# Editing a nanobody against a response regulator receiver protein

Target, a response regulator receiver protein from the Terrabacteria group: MNRKILIVDDEEDVRAIAKLGLEMAAGWNVLTASSGQEALKVAATHKPDVILLDMMMPDMDGRATLQQLKANPATKKIPVILLTAKLQQSDRESFTDMDVAAIFAKPFRPLKLAEQINEVLVAL

Starting nanobody (VHH): QVQLQESGGGLVQAGGSLRLSCAASGNTFSIKSMGWYRQAPGKERELVASILSDGGTDYADSVKGRFTISRDNAKNTVYLQMNSLKPEDTAVYYCAAGEGSVRIIGGRLRGFMDYWGQGTQVTVSS

Backbone model:
Amino acid sequence: MNRKILIVDDEEDVRAIAKLGLEMAAGWNVLTASSGQEALKVAATHKPDVILLDMMMPDMDGRATLQQLKANPATKKIPVILLTAKLQQSDRESFTDMDVAAIFAKPFRPLKLAEQINEVLVAL
Amino acid sequence: QVQLQESGGGLVQAGGSLRLSCAASGNTFSIKSMGWYRQAPGKERELVASILSDGGTDYADSVKGRFTISRDNAKNTVYLQMNSLKPEDTAVYYCAAGEGSVRIIGGRLRGFMDYWGQGTQVTVSS
């Protein structure tokens, strides 16, 4: 299935390797944003099927970005997957209060990312 | 890469017990979860039990109270103690391991599995 994916991460290397992995494994249409503010604009304009959202970004972090995505009728239905390096059990309780479909560990396997995203989307 | 090797499967009468083992080798420091899935003939693979490196466990409703998952972190080995076995437990049991990603299904966290064993047959006769 052709999908449009928005990857939001302030680190260029993360955006590049994720984009390459999704394009190579699935041929998906991959959009990127380097900040939360850019992500809001890209999501509202292009209405991706799913947003991969980094938790730790300067200025507007992943939690703040998620809140604005879910407050906007144009983007609130778009599933969000968080990206984080911290997946300890104590952190997991805070994630169940967030309106997200999944939380992926960083570092991720670029060529496996599409399969993981599909598993999330099929289960919705 | 991580390699998973299951053992302990076999034939057992209903009401009996088996203990499955799964040893992980290779690049195991990235593993945050391990677990067991099963697939009966003509059915989809389903979660049986999983355990996080910090000890948190999750069980399928169909096995709660009968099966116990445990982990030996020093040996990178996970065990499944299966008690009160029923014929419907007959399946190929797969060991799986994940690097910590989770999805949220119905308000519950369910881990992704990145590595899979080749499976071990469990047959429960009536």

The site comprised a target strand (A102 to A105), its flanking loops, and helices carrying target Q89 to T96 and Q116 to A123. The nanobody's CDR3 ran along the strand, while CDR2 met target Q89 and R92.

Numbering is sequential along each chain, not by an antibody scheme. Target residues are labelled as such, and all others are the binder's. Every structure and binding effect here was predicted by a model, and none was measured. Each variant was built on and compared with the incumbent, the best design up to that point.

## CDR2 and the CDR3 loop

The first variant was G56->H/F112->Y. G56 in CDR2 grazed target Q89, and F112 in CDR3 lay against target F104, Q116, E119 and V120. Predicted binding was weaker, and the complex could not be modelled reliably. The added hydroxyl may have suited that partly hydrophobic patch poorly, but histidine could equally have been responsible.

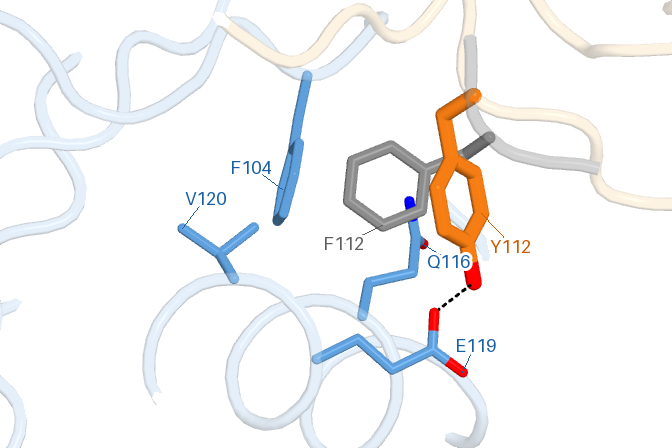
F112->Y beside target F104, Q116, E119 and V120, with the old side chain gray, the new one orange and target residues blue. Here and below, any dashes link polar atoms that lie close in one sampled model; the text counts only contacts that most of the models share.

G111->P changed a CDR3 residue that had no persistent contact with the target. Computed binding went up sharply, and this variant became the incumbent. Proline made no lasting contact either. Because it restricts the backbone far more than glycine does, it probably helped hold the loop in its binding shape.

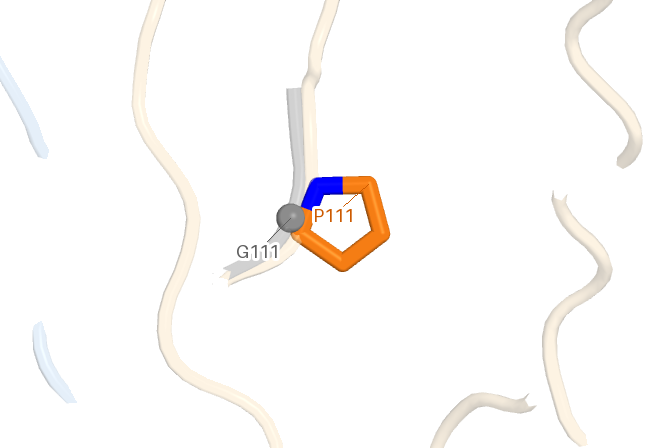
G111->P, with no target residue near enough to draw.

In G55->R/G107->A, the CDR2 glycine sat clear of the target and the CDR3 glycine only brushed target T96. Predicted binding was essentially unchanged, so the incumbent stayed. Neither new side chain engaged the target, which may explain the indifference, although K32 gained contact with target L87.

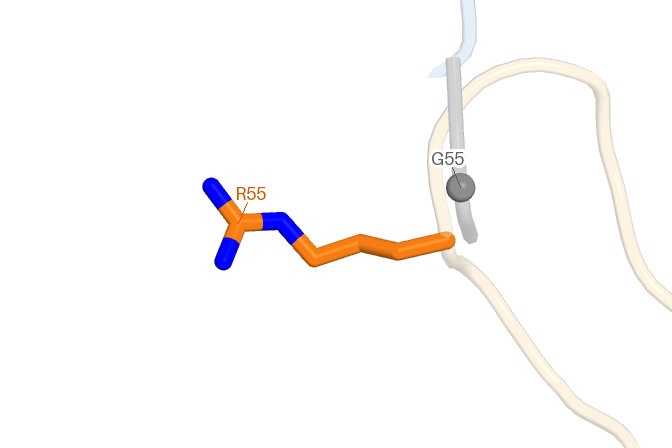
G55->R, with no target residue within drawing range.

## CDR3 along the target strand

G100->F/I104->W/F112->I altered three CDR3 positions. G100 lightly touched target L87 and A105, I104 met target V100 and shared a backbone hydrogen bond with target A101, and F112 covered the patch around target F104. The variant was far inferior by the score and had no dependable placement. Two new aromatic rings may have crowded the strand, though no edit was isolated.

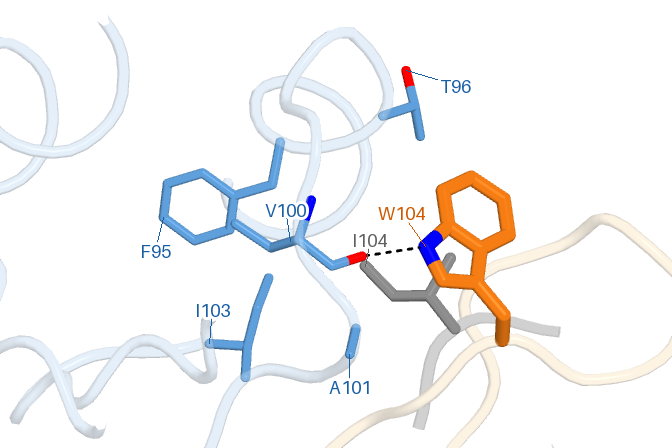
I104->W among target F95, T96, V100, A101 and I103.

G56->N/G100->I replaced two glycines, the first now away from the target and the second close to target L87 and A105. Computed binding fell steeply, with no trustworthy arrangement of the chains. Position 100 may lack room for a side chain or need glycine's backbone freedom, but asparagine may also have contributed.

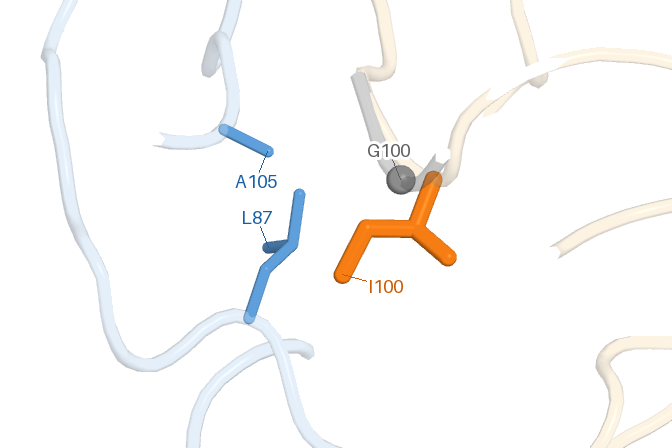
G100->I near target L87 and A105.

Next came V102->P/F112->Q/Y115->L. V102 contacted target L87 and I103 and paired its backbone with the latter, F112 occupied its patch, and Y115 hydrogen-bonded to target R109. Predicted binding was much weaker. The nanobody adopted a different pose, with P102 against target A105 and bonded to its backbone, Q112 hydrogen-bonded to target Q116, and L115 out of contact. Proline has no amide hydrogen to donate, which could have disrupted the original strand pairing.

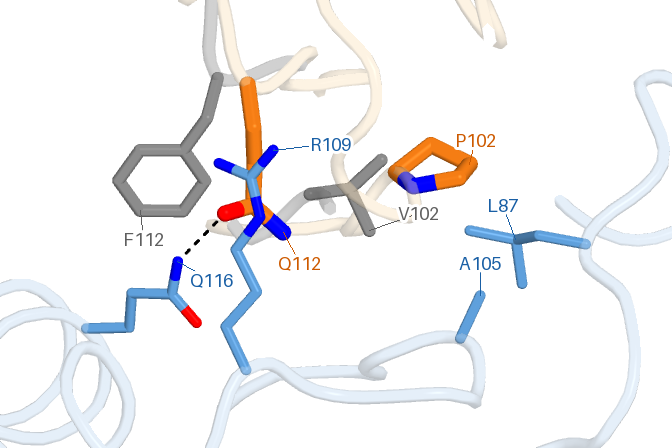
V102->P and F112->Q with target L87, A105, R109 and Q116, the old binder laid onto the new pose.

F112->S/D114->S/Y115->N edited the end of CDR3, where F112 lay on target F104 and its neighbours, D114 skimmed target Q116, and Y115 bonded to target R109. By the score it was greatly inferior, and the model could not settle on a complex. Replacing two aromatic rings with small polar groups plausibly removed too much buried surface.

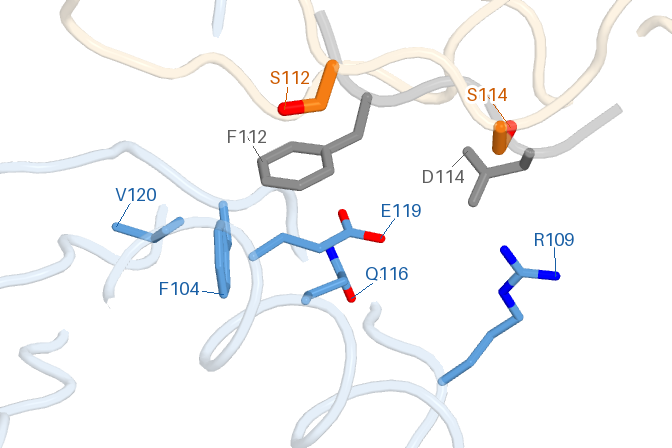
F112->S and D114->S near target F104, R109, Q116, E119 and V120.

D54->W/S101->A changed two hydrogen-bonding residues. D54 in CDR2 rested against target Q89 and bonded to its backbone, while S101 touched target F104 and bonded to the backbone of target A105. A large drop in computed binding followed, and the placement became uncertain. Alanine lacks serine's hydroxyl and tryptophan is much bulkier than aspartate, so either could have upset a close polar fit.

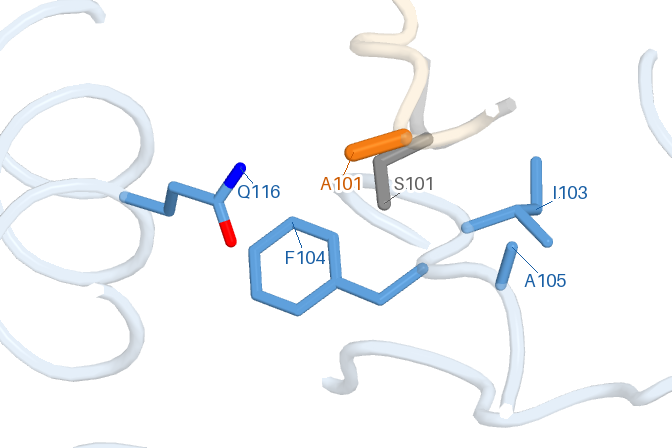
S101->A beside target I103, F104, A105 and Q116.

In L52->Y/V102->E/F112->N, the original residues lay against target R92, target L87 and I103, and the target F104 patch, respectively. Predicted binding was far weaker, again without a credible complex. Putting a charge and an amide against hydrophobic surface was a likely cost, though the tyrosine's share was unknown.

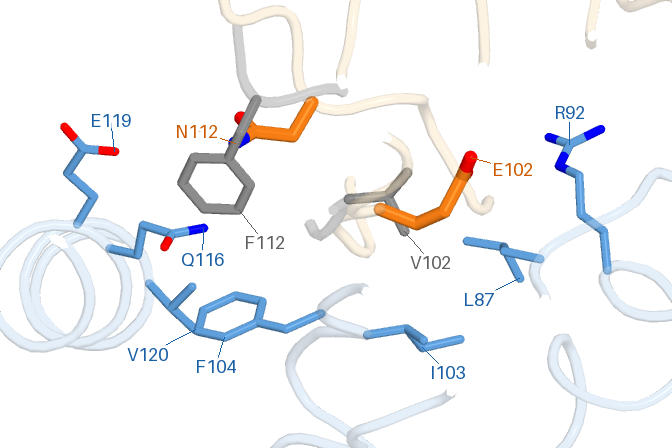
V102->E and F112->N with target L87, R92, I103, F104, Q116, E119 and V120.

## Contacts around target R109 and Q116

E99->I/R103->Q/F112->L replaced two salt-bridging residues, E99 (with target R109) and R103 (with target E119), along with the ring over target F104. The variant was superior by the score and became the incumbent.

I99 lay against target A105, and Q103 touched target V120 and hydrogen-bonded to its backbone. L112 retained contact with target F104, Q116 and E119. Elsewhere, D114 gained hydrogen bonds to target R109 and Q116, and D54 gained one to target Q89, while Y115 lost its bond to target R109. Exposed salt bridges often contribute little because water competes for the charges, so closer packing may have outweighed them. No single edit could be credited.

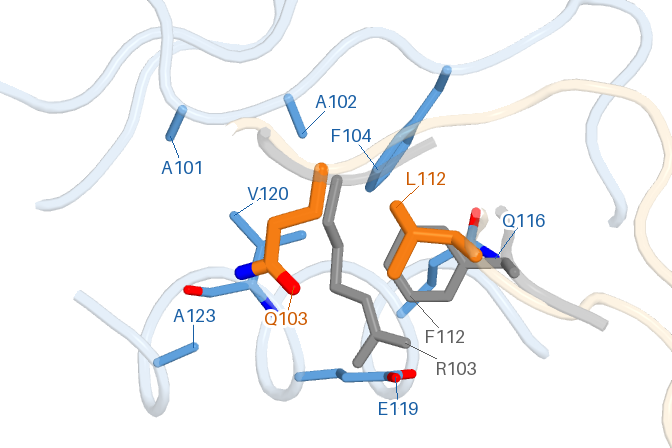
F112->L and R103->Q with target A101, A102, F104, Q116, E119, V120 and A123.

L52->W/G100->Q/Y115->W enlarged three residues. L52 was in marginal contact with target Q89 and R92, G100 grazed target L87 and A105, and Y115 leaned on target R109. Computed binding went down heavily. W52 met target R92, Q100 touched target L87 and bonded to its backbone, and D54 formed a salt bridge with target R92. However, W115 scarcely reached target R109, D54 lost its bond to target Q89, and L112 left target Q116. The contacts did not clearly explain so large a loss, but it again fitted a preference for glycine at 100.

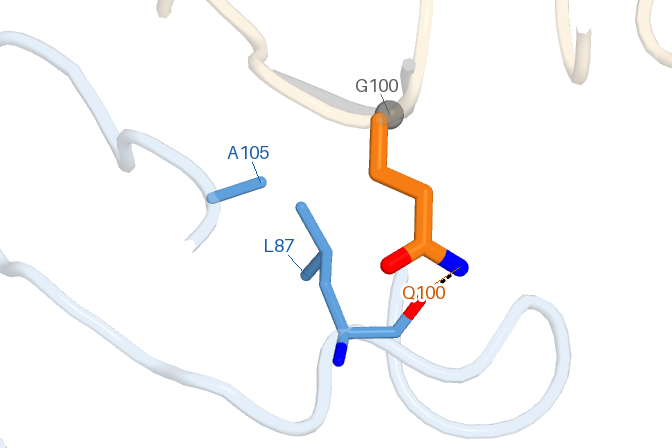
G100->Q beside target L87 and A105.

The single edit D114->N concerned a residue hydrogen-bonded to target Q116 and, through its own backbone, to target R109. Predicted binding was weaker. Asparagine kept the backbone bond but lost the one to target Q116. The carboxylate was probably the better acceptor, and its charge may also have suited the nearby arginine.

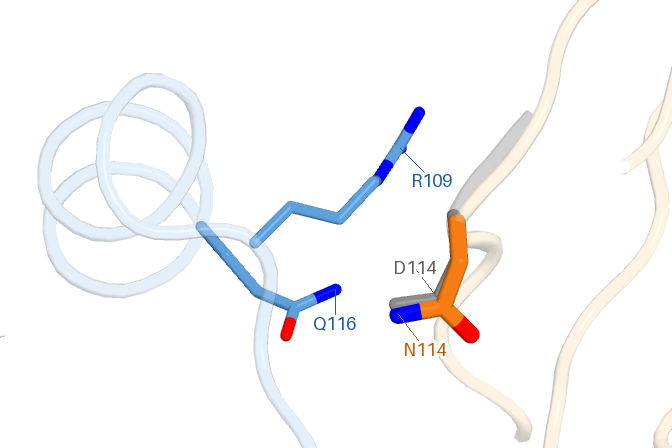
D114->N with target R109 and Q116.

D54->E/S101->D/Y115->I changed the residues that bonded to target Q89, bonded to target A105 beside target F104, and rested on target R109, respectively. It was inferior by the score. The pose shifted, with D101 forming a salt bridge to target R109 and both E54 and I115 disengaged. The new ion pair apparently did not repay the contacts given up.

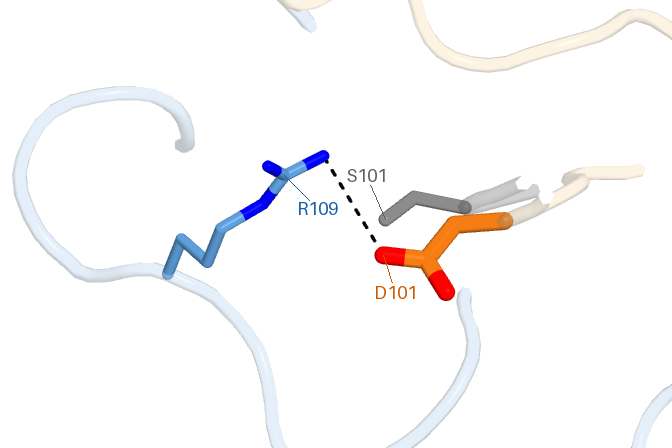
S101->D with target R109, the old binder laid onto the new pose.

## The strand edge and target R92

In I99->E/V102->L/Q103->P, I99 had touched target A105, V102 had paired with the backbone of target I103, and Q103 had contacted and bonded to target V120. Computed binding dropped markedly, and no reliable complex emerged. Proline may have distorted the segment that follows the target strand, although the other edits could also have mattered.

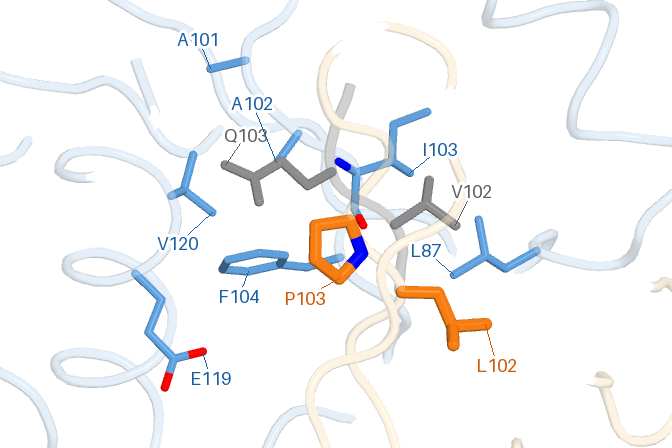
Q103->P and V102->L with target L87, A101 to F104, E119 and V120.

S33->D/G56->S altered a CDR1 and a CDR2 residue, neither in sustained contact with the target. Predicted binding was much stronger, making this the incumbent. D33 formed a salt bridge with target R92, while S56 remained out of contact. S53 gained a hydrogen bond to the same arginine, K32 met target L87, and I104 met target T96. D54 and Q103 lost their hydrogen bonds, and L112 lost contact with target Q116. A charge pair supported by a neighbouring hydrogen bond was the likeliest source of the gain, but an indirect effect of S56 could not be excluded.

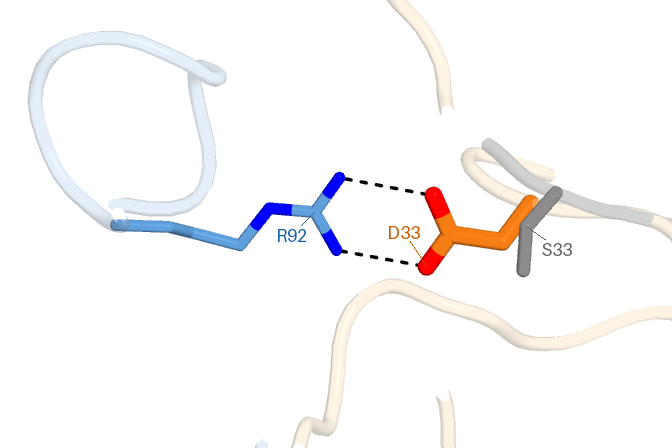
S33->D with target R92.

D33->Y/I99->E/Q103->F replaced the residues that paired with target R92, touched target A105 and touched target V120, respectively. The score placed it far below the incumbent. Y33 was disengaged, S53 lost its bonds to target Q89 and R92, and K32 left target L87. E99 only brushed target A105 and R109. F103 lay against target E119 and V120, and D114 gained a salt bridge with target R109, but these seemingly could not offset the dismantled network around target R92.

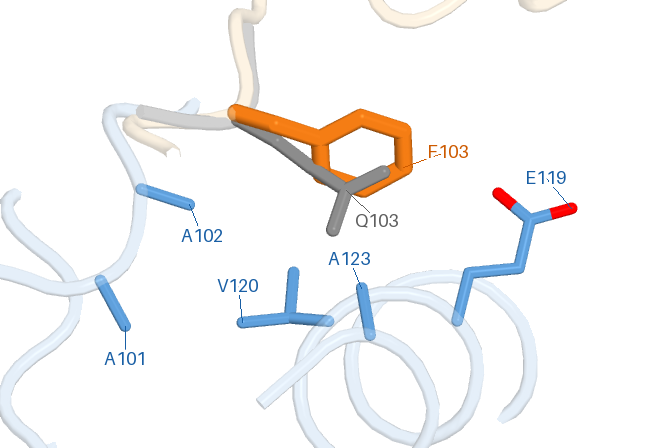
Q103->F with target A101, A102, E119, V120 and A123.

## The resulting interface

The best design carried S33->D/G56->S/E99->I/R103->Q/G111->P/F112->L. Its interface was modelled with confidence, and its predicted binding was far stronger than that of the start.

Final sequence: QVQLQESGGGLVQAGGSLRLSCAASGNTFSIKDMGWYRQAPGKERELVASILSDGSTDYADSVKGRFTISRDNAKNTVYLQMNSLKPEDTAVYYCAAGIGSVQIIGGRLRPLMDYWGQGTQVTVSS

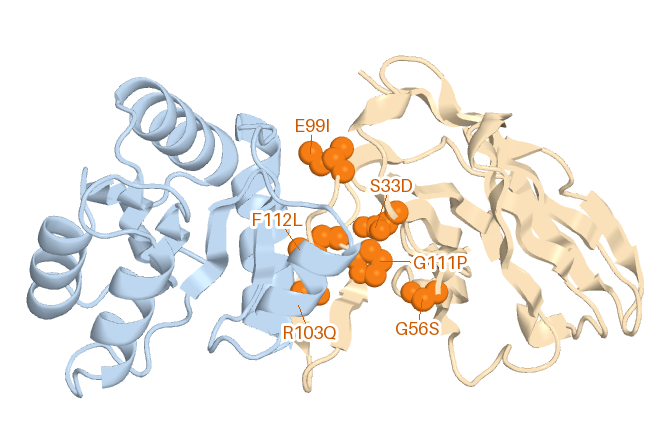
The final complex, with the target pale blue, the binder pale orange and side chains that differ from the start as orange spheres.

The predictions favored a CDR3 laid along the target strand, with S101, V102 and I104 hydrogen-bonded to the backbone of target A105, I103 and A101, and proline at 111 probably bracing the loop. They favored isoleucine at 99 against target A105, glutamine at 103 against target V120, and a hydrophobic residue at 112, leucine or phenylalanine, over target F104. Target R92 was best served by aspartate at 33, supported by S53 and flanked by L109. Aspartate at 114 suited target Q116, and tyrosine at 115 suited target R109.

Only the edits at 111 and 114 were tested alone, so the other preferences were less certain. On that basis, the predictions argued against replacing G100 or V102, putting proline in the strand-pairing segment, placing polar residues at 112, or neutralizing D114. They also gave no support to adding a salt bridge at the expense of existing packing and hydrogen bonds.